# A helical minibinder against the biotin carboxyl carrier protein of Clostridium acetyl-CoA carboxylase

Target sequence: MYKKIQIQNFNKEDKREDKIITDVEENFNVVKSPIVGTFYKSSGPKQDPFVKIGHKVKKGEVLCIVEAMKLMNEIESEFEGEVVEILAKDGEMVEYGEPLIKIKYNLCINQ

Starting binder: SSAFYEIFERLDREGRRAFFRLLLEAVESKDLSEERLREYHRHFIRLQKNPTRENMEAFVELLEQ

Predicted structure:
């Protein structure tokens, strides 16, 4: 039996998510946009990103901004773990529910 | 019933994305106080999270002011 067949009940949500990846049942959580707007990875053009791939984050930690109507919506992590992928591009439009950042379970479970 | 909701309901994913982008641009083209922008923003979040006819009509009413 293939590992890909066990993966997440075979892409039940988004058809494109099952395309090529032997995305085993890793402990991933995905932070999604709460509003259509413009994605920013930092608070300003000369500021460091809130997070980078490899950052360890806690619940409530600011990950990015989605700006709409001149209001900066700070997107806080609902999860604890390590940032493994930033799915949205700086300065580009994202929609409601669009995946922004993928977080893996913290390797140290007693944290 | 709101014509905006009837149009929205028949749109595919890309169309709905464009629809919300146009609504966003419509608000941002206005010369609004911070208080008014916060009001629009609150209704906009509600609409995207739960795009019912009622929420659409409420948002459109704000736009037409």
């Amino acid at each position: 039996m293939y590992k890909k067949i066990q993966i997440q009940n075979f892409n039940k949500e988004d058809k494109r998510e099952d395309k090529i990846i032997t995305d085993v049942e890793e402990n991933f959580n995905v932070v999604k946009s709460p509003i259509v707007g413009t994605f920013y990875k930092s608070s300003g053009p000369k500021q460091d990103p809130f997070v980078k791939i490899g950052h360890k984050v806690k619940k409530g930690e600011v990950l990015c901004i989605v700006e709409a109507m001149k209001l900066m919506n700070e997107i806080e992590s609902e999860f604890e773990g390590e940032v493994v992928e930033i799915l949205a591009k700086d300065g580009e439009m994202v929609e409601y529910g669009e995946p922004l950042i993928k977080i893996k379970y913290n390797l140290c479970i007693n944290q | 019933s709101s014509a905006f909701y009837e149009i929205f309901e028949r749109l595919d994913r890309e169309g709905r994305r464009a629809f919300f982008r146009l609504l966003l641009e419509a608000v941002e083209s206005k010369d609004l106080s911070e208080e008014r922008l916060r009001e629009y923003h609150r209704h906009f979040i509600r609409l995207q999270k739960n795009p019912t006819r009622e929420n659409m009509e409420a948002f459109v009413e704000l736009l037409e002011q």

The site on the carrier protein combined strand residues G37, A68, L71, N73 and M93 with loop residues P34, I35, V36, M69, K70, E95 and Y96. The binder met it mainly through helices 2 and 3. Each candidate was made from the best design so far, termed the template, and compared with it. All structures and binding effects, however plausible, were computed rather than measured.

## The rim and flanks of the site

E28→D, in the binder's helix 2, was predicted to leave binding about as it was. The glutamate had hydrogen-bonded to the backbone of the target's M69, but lay near the target's like-charged E67. The shorter aspartate gave up both and only grazed M69, which the binder's L37 now reached, so losses and gains may have cancelled.

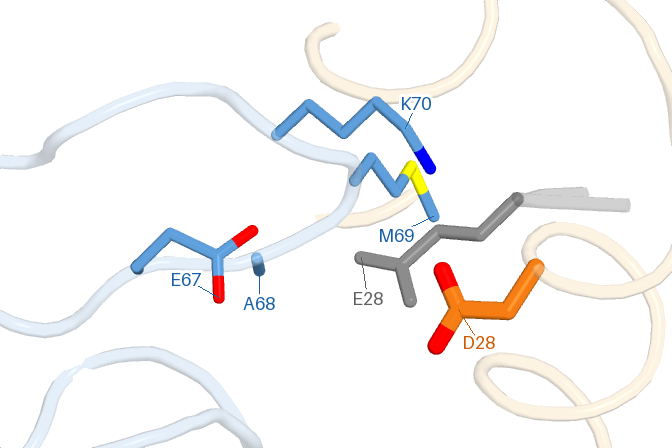
E28→D near the target's E67, M69 and K70, with the old side chain in gray, the new one in orange and target residues in blue. Here and below, any dashes link polar atoms that lie close in one sampled model; the description keeps to bonds found in a majority of the models.

With H41→V in helix 3, predicted binding was poorer. The histidine had rested against the target's L71 and hydrogen-bonded to N73. Valine cannot form that side-chain bond, a possible cause, though the candidate had no reliable placement to examine.

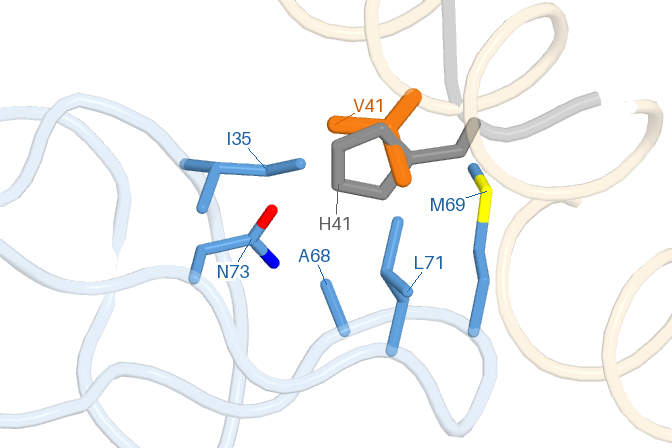
H41→V beside the target's I35, L71 and N73.

The L24→M variant performed on par with the template in the model. This helix 2 leucine had lain against the target's A68 and M69, and methionine kept both contacts while adding V36. Either sizeable hydrophobic side chain apparently suited the spot.

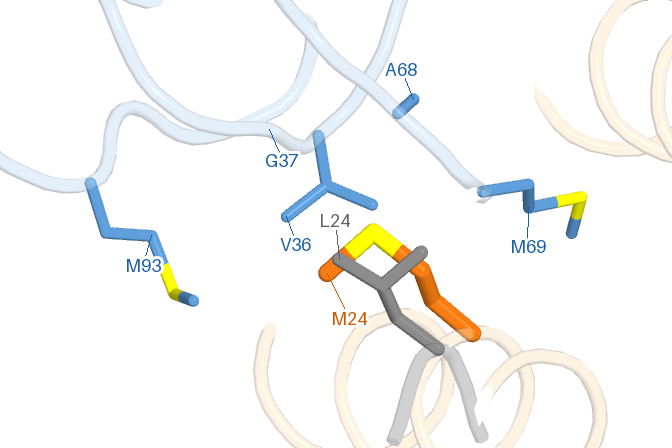
L24→M among the target's V36, A68 and M69.

Introduced into helix 3, K49→N roughly conserved the predicted affinity. Lysine had leaned on the target's Y96, whereas asparagine only brushed Y96 and P34, suggesting that the original contact contributed little.

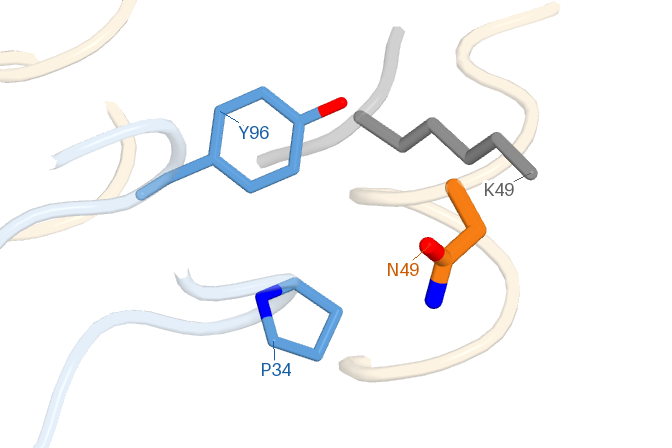
K49→N next to the target's P34 and Y96.

The form carrying L24→V and V27→A was expected to grip the target less tightly, and it could not be positioned with confidence. Both helix 2 residues had touched the target's M69, with L24 also meeting A68. Shrinking them probably thinned this hydrophobic cover, although their separate effects were not resolved.

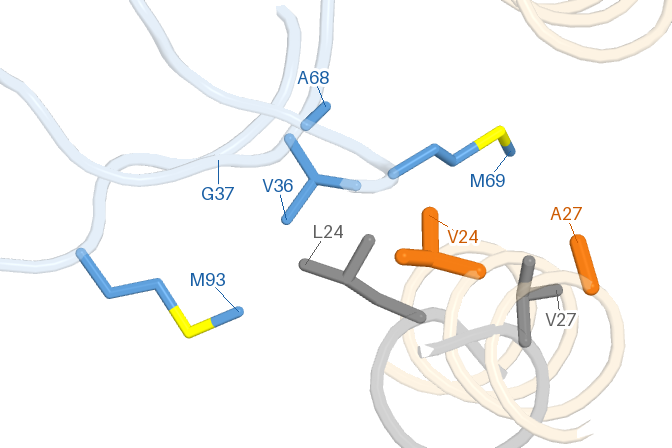
L24→V and V27→A around the target's A68 and M69.

## The target's V36 and Y96

Q48→R, in helix 3, greatly weakened predicted binding. Glutamine had sat against the target's I35, V36 and Y96 and hydrogen-bonded to the V36 backbone. No dependable arrangement emerged for arginine, whose longer, charged side chain may have been unable to make that bond in the same space.

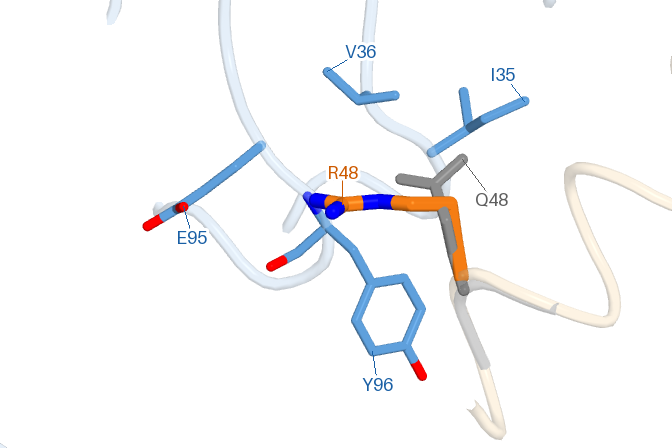
Q48→R near the target's I35, V36 and Y96, with the variant laid onto the earlier design's pose.

When R13→Q and Q48→K were made together, computed binding was far poorer and the binder's placement uncertain. The pair removed both the salt bridge from helix 2 to the target's E95 and the glutamine that bonded to V36. The result agreed with a dislike of long cations at position 48, but the lost salt bridge could also have mattered.

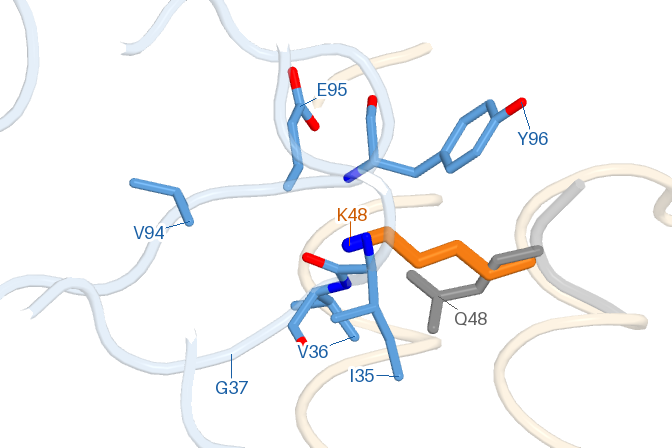
Q48→K near the target's V36, E95 and Y96, with the variant laid onto the earlier design's pose.

## Hydrophobic contacts with the target's M69 and I35

The F59→Y variant, altered in helix 4, was modelled as performing about as well as the template. Both rings contacted the target's M69, and the added hydroxyl seemed to make little difference.

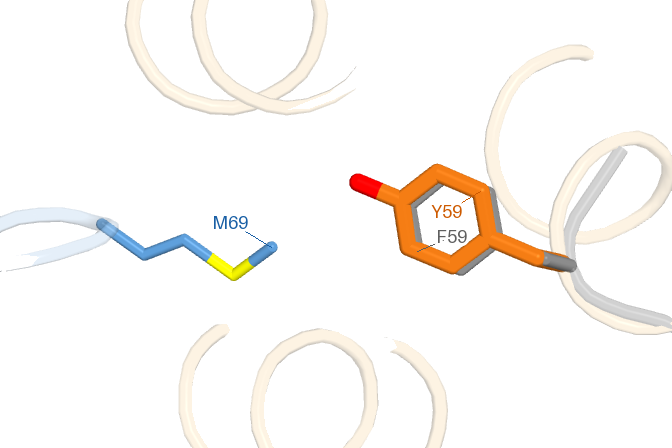
F59→Y beside the target's M69, with the old binder laid onto the new pose.

In helix 3, I45→M gave a greatly improved predicted affinity. Isoleucine had met only the target's I35, while methionine covered P34 as well. Its longer, flexible chain presumably buried more of this nonpolar loop, and being unbranched it may also have suited the helix better. This candidate became the template.

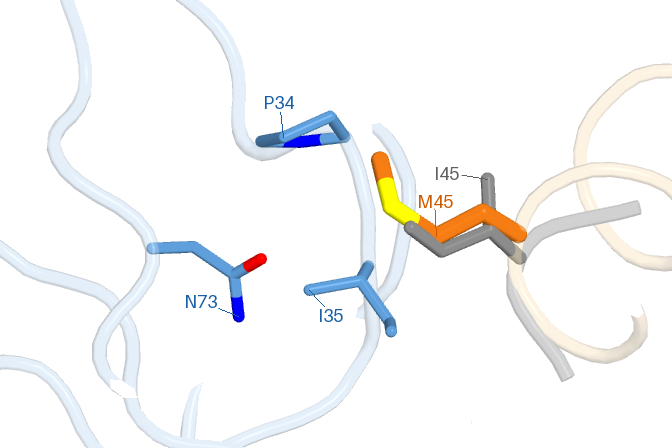
I45→M by the target's P34, I35 and N73.

The L24→A form was predicted to hold the target far less tightly. In the new template, leucine spanned the target's V36, A68 and M69, of which alanine retained only M69. The binder's Y40 also lost M69, and its L37 shifted from the target's K70 to L71. A methyl group was probably too small to fill the space.

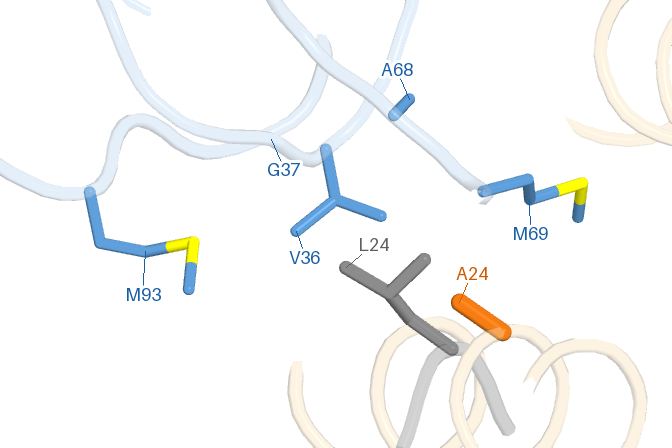
L24→A facing the target's V36, A68 and M69.

## Polar and charged contacts around the hydrophobic patch

H41→I sharply weakened computed binding. Histidine here contacted the target's I35, L71 and N73 and still hydrogen-bonded to N73. Isoleucine would have replaced that bond with branched, nonpolar bulk, but without a trustworthy model of the complex the cause remained open.

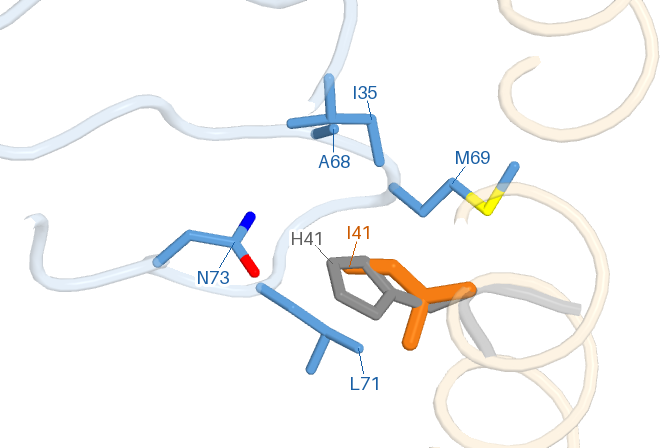
H41→I among the target's I35, L71 and N73, with the variant laid onto the earlier design's pose.

With both R21→H and E28→R in helix 2, binding was expected to be much poorer. Position 21 reached the target's V36 but traded a salt bridge with E95 for a hydrogen bond. Arginine at 28 removed the like-charge pairing with the target's E67, yet lost the bond to the M69 backbone and scarcely met that residue. The binder's L24, L37 and Y40 also lost contacts. Neither mutation could be blamed individually.

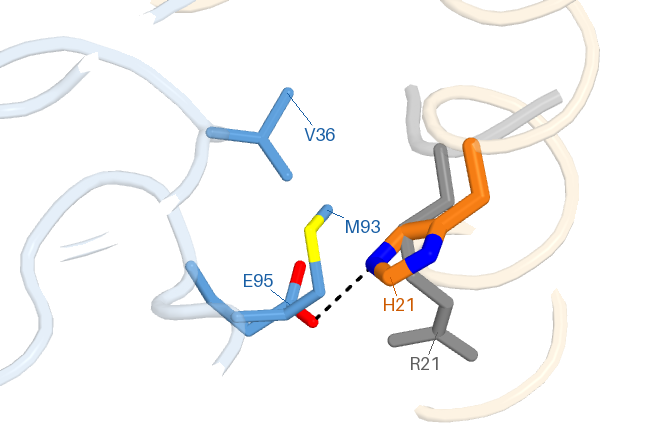
R21→H near the target's V36, M93 and E95.

The K49→W variant performed worse than the template in the prediction. Tryptophan lay against the target's Y96, which lysine only skimmed in this template, so the contacts did not explain the decline.

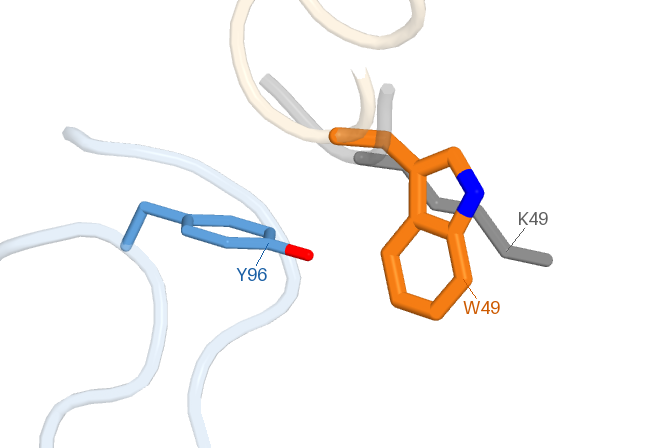
K49→W beside the target's Y96.

## The face opposite the target's I35 to L71

Introduced into helix 3, F44→M improved the predicted affinity. Phenylalanine had contacted the target's I35, V36 and M69. Methionine kept I35 and M69, while the binder's Q48 moved its nonpolar contact from I35 to V36. The more pliable side chain may have let its neighbors settle better. This candidate, with M44 and M45, became the template.

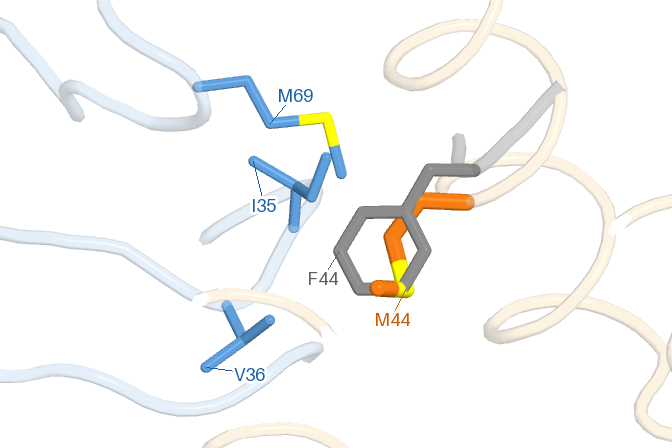
F44→M against the target's I35, V36 and M69.

On this background, the H41→V form was expected to grip the target about as tightly as the template. Valine gave up the target's I35, A68 and L71 and the hydrogen bond to N73, but met M69, while the binder's L37 moved from K70 to L71. The same mutation had been unfavorable in the starting design, so the two methionines had apparently made the histidine dispensable.

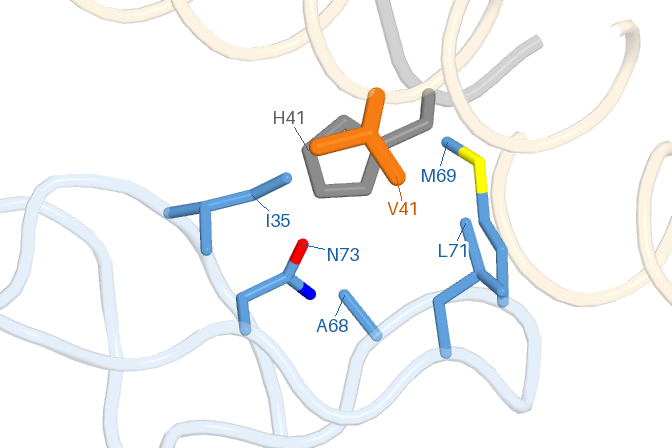
H41→V near the target's I35, M69, L71 and N73.

L24→A, made in this same template, weakened predicted binding. Leucine had reached the target's V36, A68, M69 and M93, whereas alanine only just met V36 and M69. The binder's Y40 again lost M69. New contacts from the binder's E28 to the target's K70, and from L37 to L71, evidently did not make up for the missing bulk.

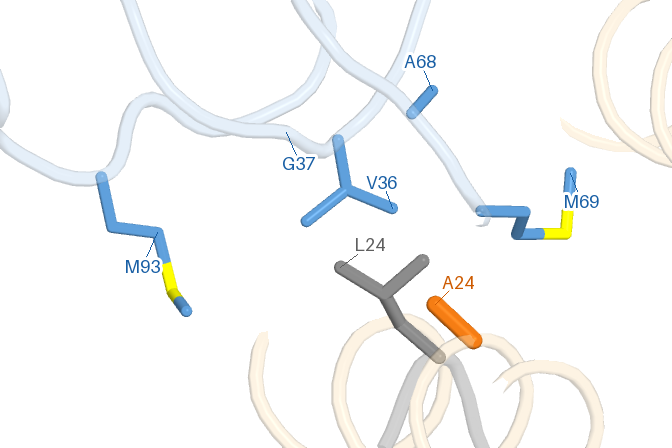
L24→A opposite the target's V36, A68, M69 and M93.

When L37→R and H41→V were combined in helix 3, computed binding was better. Leucine had simply lain against the target's K70. Arginine ran along K70 and L71 and hydrogen-bonded to the M69 backbone, despite the like charge of K70. Valine again exchanged the histidine's contacts for M69, and the binder's E28 gained contact with K70, including a backbone hydrogen bond. Since H41→V alone had been neutral in this template, the gain could be attributed to arginine, at least in the presence of V41. Both mutations were retained.

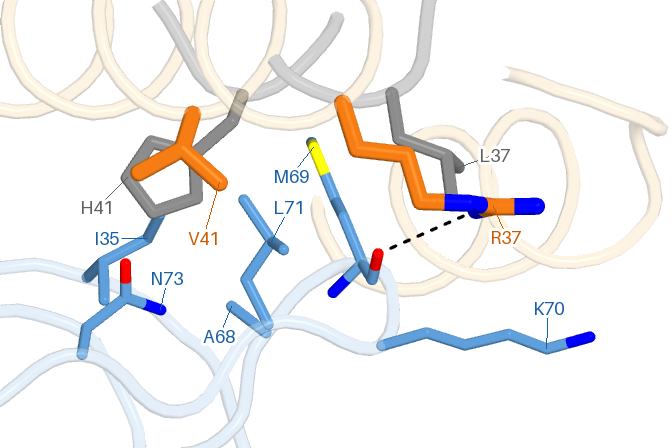
L37→R and H41→V beside the target's M69, K70, L71 and N73.

## What the target favored

The best design overall carried L37→R, H41→V, F44→M and I45→M. It had a confidently modelled interface and was predicted to bind far better than the starting design.

Final binder: SSAFYEIFERLDREGRRAFFRLLLEAVESKDLSEERRREYVRHMMRLQKNPTRENMEAFVELLEQ

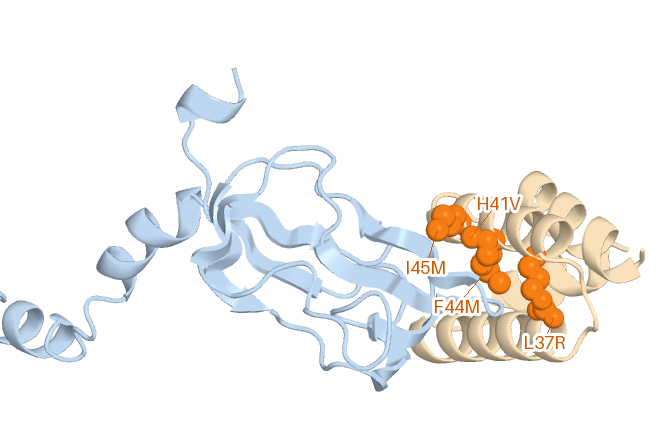
The whole final complex, with the target in pale blue, the binder in pale orange and the side chains that differ from the start as orange spheres.

The predictions favored a hydrophobic enclosure for the target's M69, formed by binder positions 24, 27, 40, 41, 44 and 59. Position 24 needed the bulk of leucine or methionine, and position 59 accepted phenylalanine or tyrosine. Flexible methionines were preferred at 44 and 45, where they covered the target's I35 and, from 45, P34.

Around this core, the models favored hydrogen bonds to the target's backbone, from Q48 to V36 and from R37, alongside V41, to M69. The binder's E28 also bonded there, though aspartate was tolerated, and R21 kept a salt bridge with the target's E95. Valine suited position 41 only once both methionines were present.

The predictions argued against alanine at 24, arginine at 48, tryptophan at 49 and, in the one background tested, isoleucine at 41. The pairs L24→V with V27→A, R13→Q with Q48→K, and R21→H with E28→R were also disfavored.